# Fitting a nanobody to the acidic face of a DUF6894 protein

This site asks a binder to handle charge and grease side by side. The target, a DUF6894 domain-containing protein from Hyphomicrobiales, presents a helix rich in carboxylates beside strands and a loop that mix nonpolar and charged side chains. Covering such a surface strips water from polar groups, which then need new partners.

Target sequence: MARYFFDVIDGETRIDTVGTECGSPEEARAEAIVTAGEMVRDALRHFRESSEWQMIVRDEERRPFLNLRFSAEPALP

Starting nanobody: QVQLVESGGRLVQTGGSLRLSCAASGDIDRLHSMGWFRQAPGKEREFVAAIRVDDDRTYYADSVAGRFTISRDNAKNTVALQMNSLKPEDTAIYYCAAGRFSLPKSFMEYWGQGTQVTVSS

Structure prediction before any mutation:
């Protein structure tokens, strides 16, 4: 078990100071993807215009281990 | 809005057992995690236990692992904490918490008013 931290950036930065124990890096990645999907789905009304959303998963030393990004931009002609 | 109401806190002897309960009401369809935190006098609030709504996966602080059991009743949107082998260090106000996201500890959004648990020697 190791502790991972899930920082979110969506116009403002929300630092995860609590962390979550995961049995493996693969588990931490899966948890991050599931939660990111929930967060982006919950913000659906905000995706009508250009938007960016990011989660940075950090290890116990707060070093970045995984970066998830979602963006929506108008298509160019 | 989600409202959380805890119950069950009281005075118990060291080595005793106690069951806390928390009922959730309001806009509860989007809750993905529920759990318990505690705060002892002069200390920061700390994580105790959580349960994930979709698959009932449970998480425990090291200090309570093997002694506490979190459970959930889907039909009533109630979460319970069974506390066994209680120690004076377990004395705290216990807060029910819930959030819209499956990560159980980092993104709790709704909090109850707390219930006092006192463990005497």
């Amino acid at each position: 078990m190791a502790r991972y931290f899930f920082d979110v950036i969506d116009g403002e930065t929300r630092i995860d100071t609590v962390g979550t124990e995961c049995g493996s890096p693969e588990e931490a990645r899966a948890e991050a993807i599931v939660t990111a999907g929930e967060m982006v789905r919950d913000a659906l009304r905000h995706f009508r215009e250009s938007s960016e959303w990011q989660m940075i998963v950090r290890d116990e030393e707060r070093r970045p281990f995984l970066n998830l990004r979602f963006s929506a931009e108008p298509a160019l002609p | 809005q989600v409202q959380l109401v805890e119950s069950g806190g009281r005075l118990v002897q060291t080595g005793g057992s106690l069951r806390l309960s928390c009922a959730a009401s309001g806009d509860i369809d989007r809750l993905h995690s529920m759990g318990w935190f505690r705060q002892a006098p002069g200390k920061e609030r700390e994580f105790v236990a959580a349960i994930r709504v979709d698959d009932d996966r449970t998480y425990y602080a090291d200090s309570v692992a093997g002694r506490f059991t979190i459970s959930r009743d889907n039909a009533k949107n109630t979460v319970a904490l069974q506390m066994n082998s209680l120690k004076p260090e377990d004395t705290a106000i216990y807060y029910c918490a819930a959030g819209r996201f499956s990560l159980p500890k980092s993104f709790m959004e709704y909090w109850g008013q707390g219930t006092q648990v006192t463990v005497s020697s």

All complexes here are modeled, and the binding outcomes are predicted from them rather than measured. Numbering is sequential along each chain and follows no antibody scheme. Each trial is compared with the parent, the best design so far.

## CDR3 and its neighbors along the helix

Trial 1 changes arginine 57 to lysine, phenylalanine 101 to tyrosine, leucine 103 to valine and lysine 105 to leucine. Arg57 pairs with target Glu27 and Glu31, Phe101 rests on target Glu38 and Met39, and Leu103 meets target Phe6, Thr20 and Thr35. Lys105 lies on target Val18, near the target's like-charged Arg3.

The combination is predicted to be advantageous and becomes the parent. Tyr101 adds a hydrogen bond to target Asp42, Val103 fills the leucine's site, and Lys57 keeps only the Glu27 bridge. Leu105 makes little contact, but binder Asp62 now pairs with target Arg3. The new hydroxyl and the relief of repulsion may both contribute.

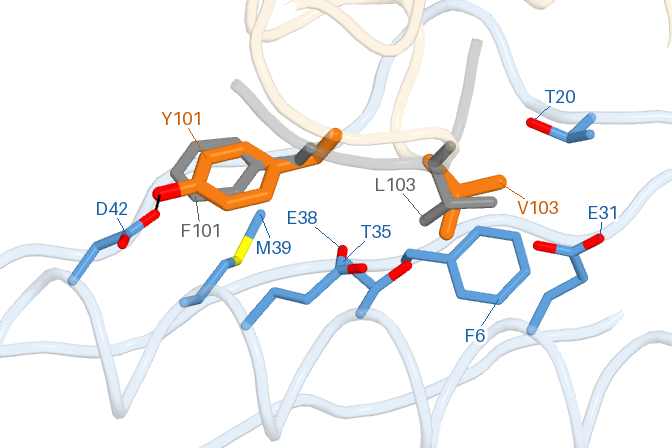
Leucine 103 to valine and phenylalanine 101 to tyrosine near target Phe6, Thr35 and Asp42, with old side chains gray, new ones orange and target residues blue. The close-ups each come from a single predicted structure, whose polar contacts are dashed; only those that persist from model to model count as bonds in the text.

Trial 2 takes histidine 32 to lysine and glycine 99 to serine. His32 only grazes target Glu38, and Gly99 has no lasting contact. This pair outperforms the parent in silico and is carried forward. Lys32 forms a salt bridge with Glu38, while Ser99 stays off the target. Charge pairing is a plausible reason, though serine could also influence the shape of CDR3.

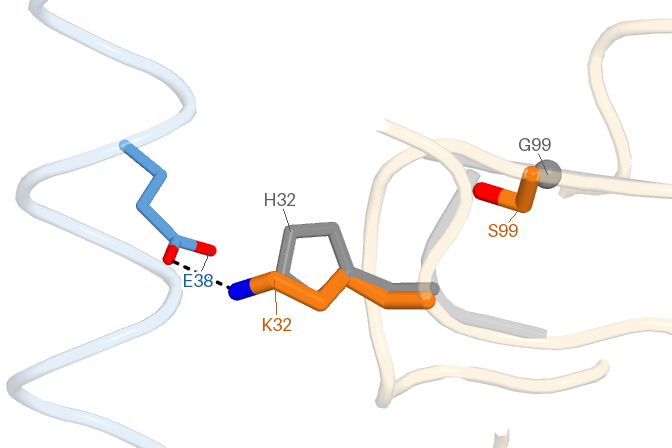
Histidine 32 to lysine and glycine 99 to serine, with target Glu38.

Trial 3 changes leucine 105 to valine and serine 106 to tyrosine. Leu105 now leans on target Val18, and Ser106 hydrogen bonds to target Asp16 and the backbone of target Thr17 and Val18. The predicted effect is negative. Val105 still reaches Val18, but Tyr106 bonds instead to the backbone of target Arg14 and Ile15, perhaps a poor exchange for the serine's network.

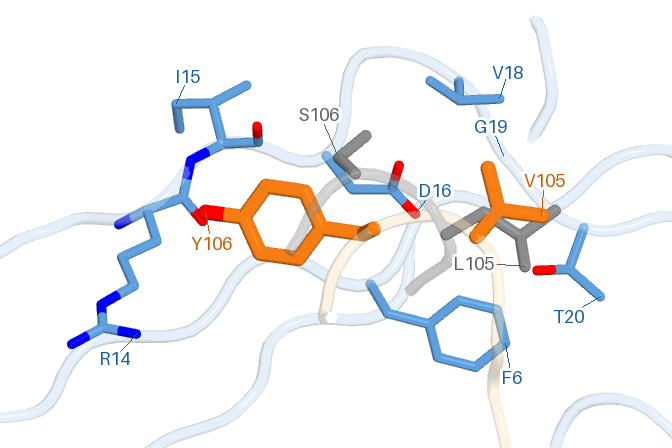
Serine 106 to tyrosine and leucine 105 to valine beside target Arg14, Ile15, Asp16 and Val18.

Trial 4 combines tyrosine 101 to valine with leucine 105 to valine. Tyr101 covers target Thr35, Glu38 and Met39 and bonds to target Asp42, while Leu105 touches target Val18. The variant is computed to be strongly unfavorable. Both valines keep their packing partners, but the Asp42 hydrogen bond disappears, as does binder Lys32's salt bridge. Valine probably lacks the reach and polar tip that suit position 101.

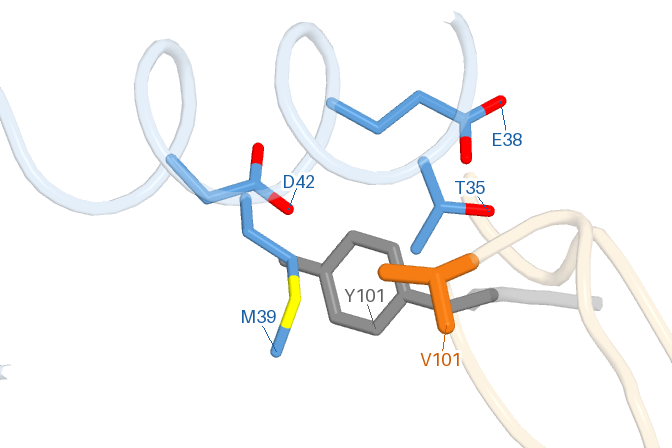
Tyrosine 101 to valine against target Thr35, Glu38, Met39 and Asp42.

Trial 5 changes arginine 100 to histidine, tyrosine 101 to arginine, leucine 105 to proline and phenylalanine 107 to tyrosine. Arg100 and Tyr101 both engage target Asp42, Leu105 meets target Val18, and Phe107 lies against target Val8, Arg14, Ile15 and Asp16. The set is predicted to be very damaging. No reliable binding position emerges, so contacts cannot single out a cause.

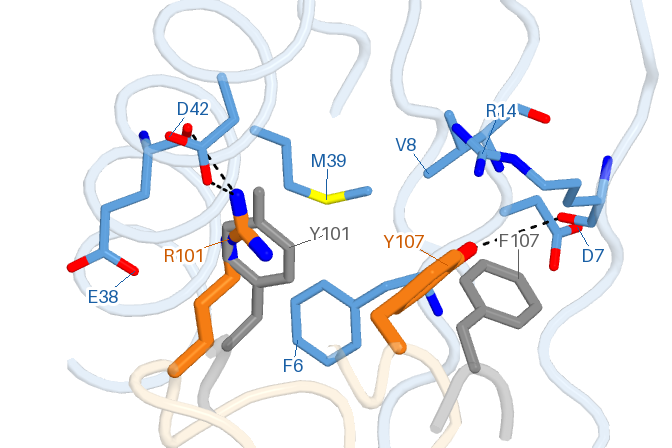
Phenylalanine 107 to tyrosine and tyrosine 101 to arginine, with target Val8, Arg14, Glu38 and Asp42.

Trial 6 takes arginine 30 to glutamine and tyrosine 101 to asparagine. Arg30 bridges to target Asp42 while sitting near target Arg41, and Tyr101 lies along the helix. The design underperforms in silico. Gln30 finds no stable partner, and Asn101 retains only target Thr35 and Met39. With binder Lys32's bridge also gone, reduced contact with the helix carboxylates is the likely cost.

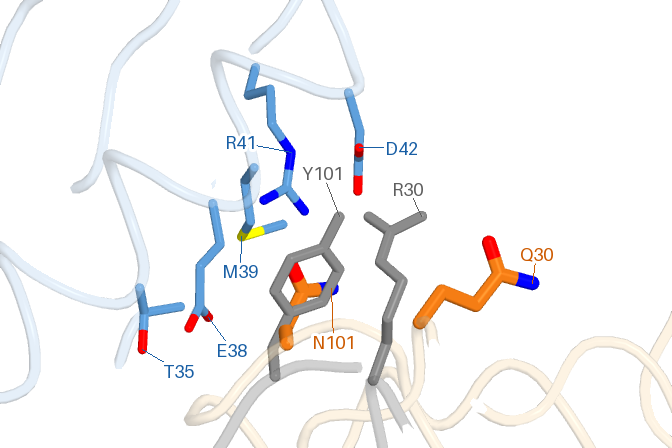
Tyrosine 101 to asparagine and arginine 30 to glutamine near target Glu38, Arg41 and Asp42.

Trial 7 pairs arginine 100 to tyrosine with tyrosine 101 to asparagine. The old residues hold target Asp42 by a salt bridge and a hydrogen bond, respectively. These mutations are predicted to be harmful. Tyr100 does not settle on the target and Asn101 falls short of Asp42, suggesting that a tyrosine one position earlier cannot stand in for Tyr101.

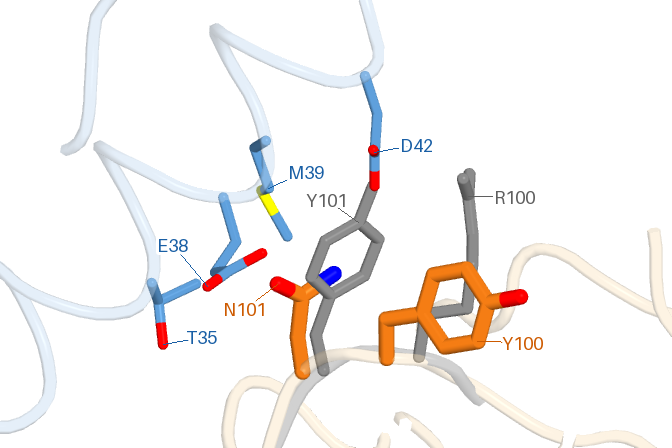
Tyrosine 101 to asparagine and arginine 100 to tyrosine, with target Thr35, Glu38, Met39 and Asp42.

Trial 8 changes arginine 52 to asparagine, tyrosine 101 to proline, serine 102 to methionine and leucine 105 to threonine. Arg52 pairs with target Glu31, which Ser102 brushes; Tyr101 covers the helix and Leu105 touches target Val18. The predicted effect is strongly negative, and the binder cannot be placed with confidence. A lost charge and a proline-constrained backbone are possible causes, but remain guesses.

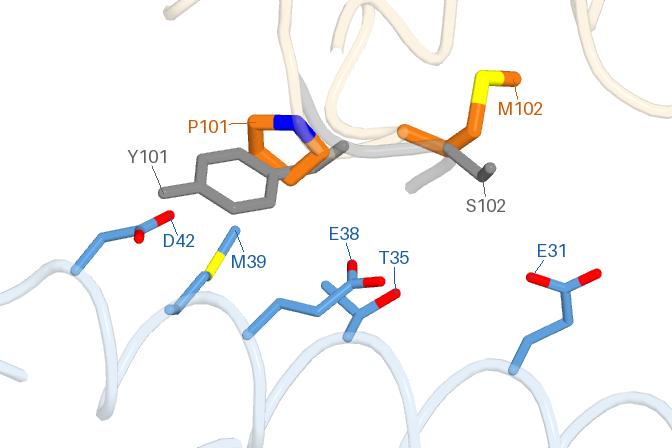
Tyrosine 101 to proline and serine 102 to methionine, overlaid on the parent's pose near target Glu31, Thr35 and Glu38.

## CDR3 and CDR2 beside the target's loop and strands

Trial 9 takes arginine 100 to lysine and proline 104 to arginine. Arg100 bridges to target Asp42, and Pro104 sits on target Phe6 and Asp16. The variant underperforms by a wide margin in silico. Lys100 preserves the bridge, whereas Arg104 touches target Met39 and approaches target Arg14. Repulsion there, along with the loss of proline's rigidity, may explain the result.

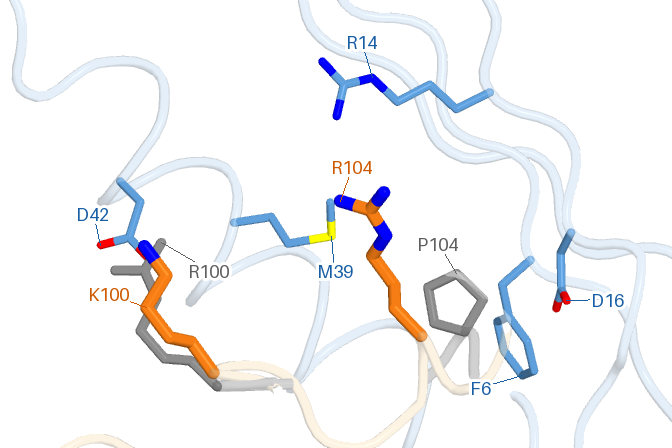
Proline 104 to arginine and arginine 100 to lysine among target Phe6, Arg14, Met39 and Asp42.

Trial 10 changes arginine 100 to serine and phenylalanine 107 to arginine, replacing a partner of target Asp42 and the ring that spans target Val8 and Arg14 through Asp16. The pair is computed to be unfavorable. Ser100 merely skims target Glu38. Arg107 gains a bridge to target Asp10 but lies against target Arg14, so the new attraction apparently does not cover the losses.

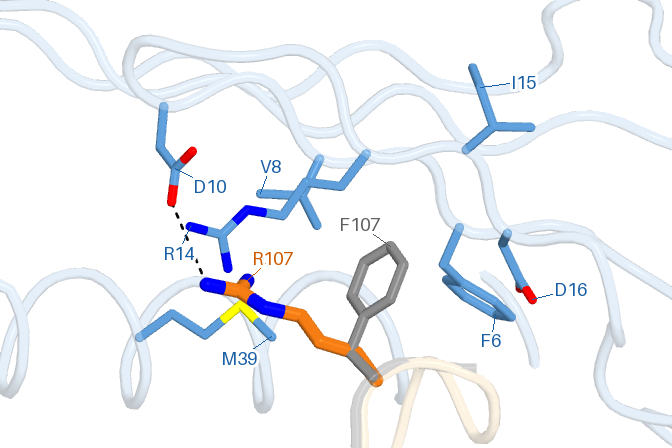
Phenylalanine 107 to arginine near target Val8, Asp10 and Arg14.

Trial 11 takes serine 106 to tryptophan and phenylalanine 107 to valine. Ser106 bonds to the target loop from Asp16 to Val18, and Phe107 covers the adjoining patch around target Val8 and Ile15. The mutations are predicted to be severely harmful. Trp106 rests on target Val8 and Asp16 without the serine's hydrogen bonds, and Val107 hardly reaches target Arg14. Moving the aromatic bulk seems to sacrifice both polar and nonpolar fit.

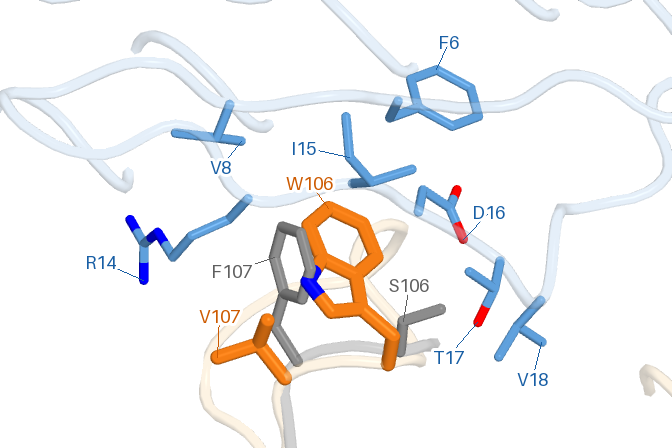
Serine 106 to tryptophan and phenylalanine 107 to valine beside target Val8, Arg14 and Asp16.

Trial 12 changes tyrosine 59 to leucine and serine 106 to arginine. Tyr59 contacts target Thr20, and Ser106 has its bonds to the target loop. The pair is predicted to be tolerated, with no clear gain, so the parent stays. Leu59 meets target Glu21, and Arg106 lies along target Asp16 and Val18. That packing may offset the missing hydrogen bonds.

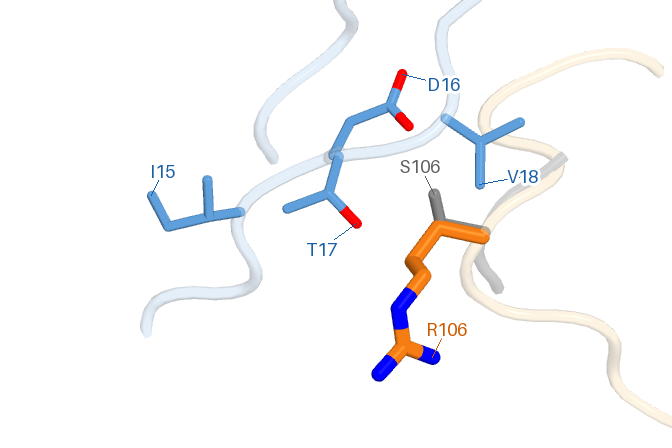
Serine 106 to arginine with target Ile15, Asp16, Thr17 and Val18.

Trial 13 takes tyrosine 59 to serine and serine 106 to lysine, again altering the contacts with target Thr20 and the target loop. The predicted effect is positive, and this design becomes the parent. Ser59 has no persistent contact, while Lys106 hydrogen bonds to target Thr17 and rests on target Val18. Lysine's flexible stem and amine plausibly suit this mixed surface, although its contribution is not separated from that of Ser59.

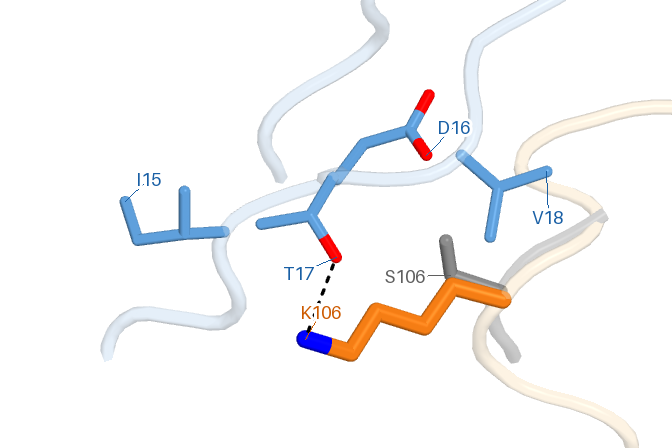
Serine 106 to lysine beside target Asp16, Thr17 and Val18.

## The center of the interface and its rim

Trial 14 changes lysine 32 to arginine, arginine 100 to tryptophan, tyrosine 101 to glutamate and leucine 105 to tyrosine. Lys32 pairs with target Glu38, Arg100 and Tyr101 share target Asp42, and Leu105 touches target Val18. The set is computed to be highly unfavorable and yields no trustworthy pose. A glutamate facing the acidic helix could be repelled, but there are no contacts to confirm this.

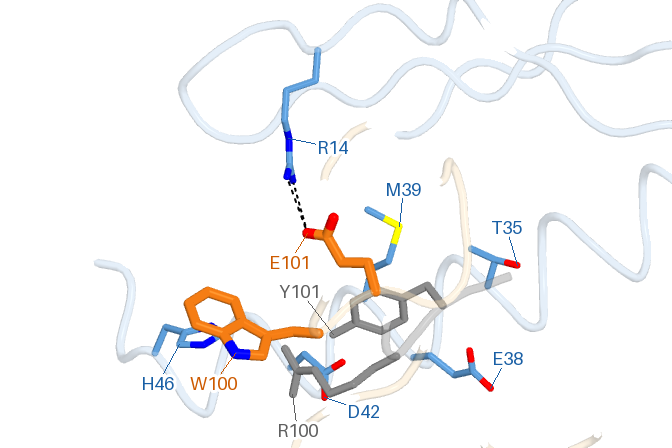
Tyrosine 101 to glutamate and arginine 100 to tryptophan near target Glu38, Asp42 and His46.

Trial 15 takes lysine 57 to arginine and valine 103 to glycine. Lys57 engages target Glu27 and the backbone of target Glu21; Val103 nestles among target Phe6, Thr20, Glu31 and Thr35. This is predicted to be very damaging, with no dependable placement of the binder. Since the starting design accommodates Arg57, suspicion falls on glycine, which would empty the nonpolar site and loosen CDR3.

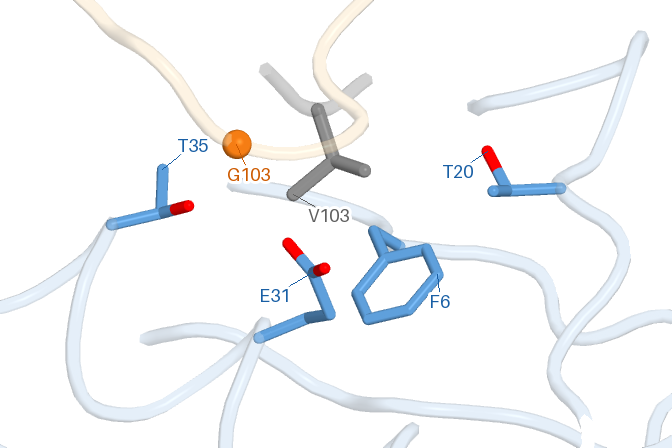
Valine 103 to glycine among target Phe6, Thr20, Glu31 and Thr35.

Trial 16 combines tyrosine 101 to asparagine with lysine 106 to aspartate. Tyr101 spans the target helix from Thr35 to Asp42, and Lys106 contacts target Thr17 and Val18. The design greatly underperforms in silico. Asn101 bonds to target Glu38 but misses Asp42. Asp106 still bonds to Thr17, yet brings its charge close to target Asp16, probably adding repulsion to the loss of the tyrosine.

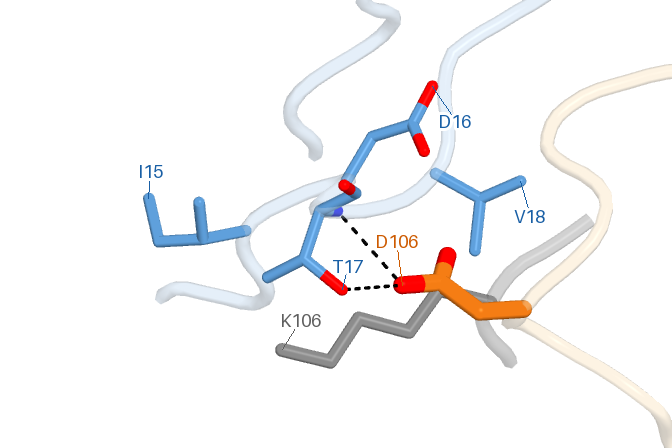
Lysine 106 to aspartate with target Asp16, Thr17 and Val18.

Trial 17 changes serine 33 to isoleucine and aspartate 54 to serine, neither of which has a sustained target contact in the parent. The pair is predicted to be helpful and is kept. The new residues also stay off the target, although binder Ser102 gains a hydrogen bond to target Glu31. Direct contacts do not explain the gain; less negative charge or altered loop support might.

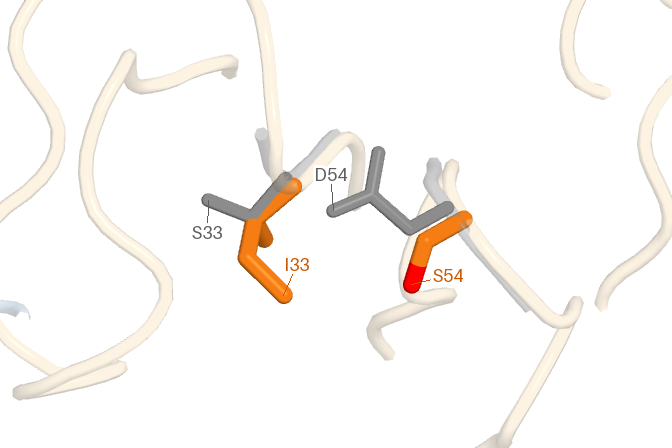
Serine 33 to isoleucine and aspartate 54 to serine, with no target residue close enough to draw.

Trial 18 takes serine 102 to leucine and leucine 105 to phenylalanine. Ser102 bonds to target Glu31, and Leu105 rests on target Val18. The predicted effect is sharply negative. The binder shifts: Leu102 makes only glancing contact, Phe105 lands on target Val8, Arg14, Asp16 and Met39, and binder Val103 leaves target Thr20, Glu31 and Thr35. The larger side chains appear to pull CDR3 out of register.

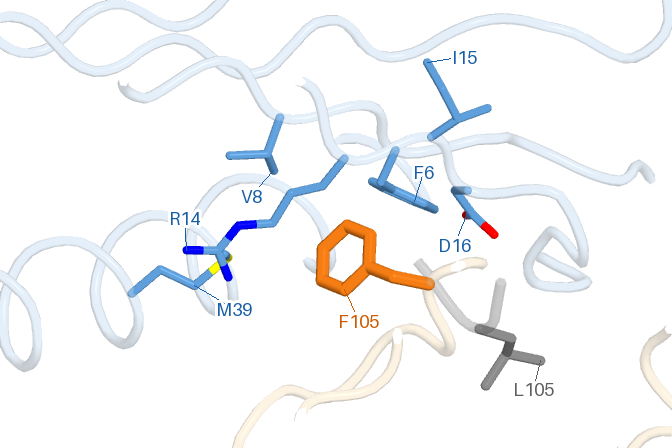
Leucine 105 to phenylalanine near target Val8, Arg14, Asp16 and Met39, with the parent overlaid on the variant's pose.

## The interface as a whole

The best design is the one from trial 17, which accumulates the mutations of trials 1, 2, 13 and 17. It far outperforms the starting nanobody in silico, and its interface is modeled with confidence.

Final sequence: QVQLVESGGRLVQTGGSLRLSCAASGDIDRLKIMGWFRQAPGKEREFVAAIRVSDDKTSYADSVAGRFTISRDNAKNTVALQMNSLKPEDTAIYYCAASRYSVPLKFMEYWGQGTQVTVSS

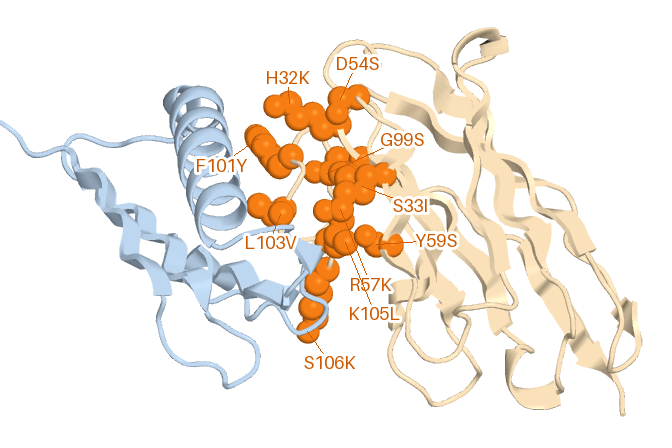
The whole final complex, with the target pale blue, the binder pale orange and side chains that differ from the start as orange spheres.

The predictions favor a binder that answers the helix carboxylates with positive side chains: Lys57 for target Glu27, Arg52 for target Glu31, Lys32 for target Glu38 and Arg100 for target Asp42. In the framework, binder Asp62 complements target Arg3, and binder Phe47 covers target Val18.

Within CDR3, they favor a ring with a hydrogen-bonding tip at 101, a small polar residue at 102, a branched nonpolar one at 103 and proline at 104. Toward the target loop, the preferred set is leucine at 105, a flexible cation such as lysine at 106 and phenylalanine at 107. Tyr101 has the broadest support, since every variant that replaces it fares worse in silico. All these preferences are inferred from mutations made in combination.

The models argue against stripping partners from target Asp42, hollowing out position 103, enlarging 102 and 105 together, or placing an aromatic ring at 106. They also favor matching charge locally: even on this acidic target, a new cation beside its Arg14 is best avoided, as is a carboxylate beside its Asp16.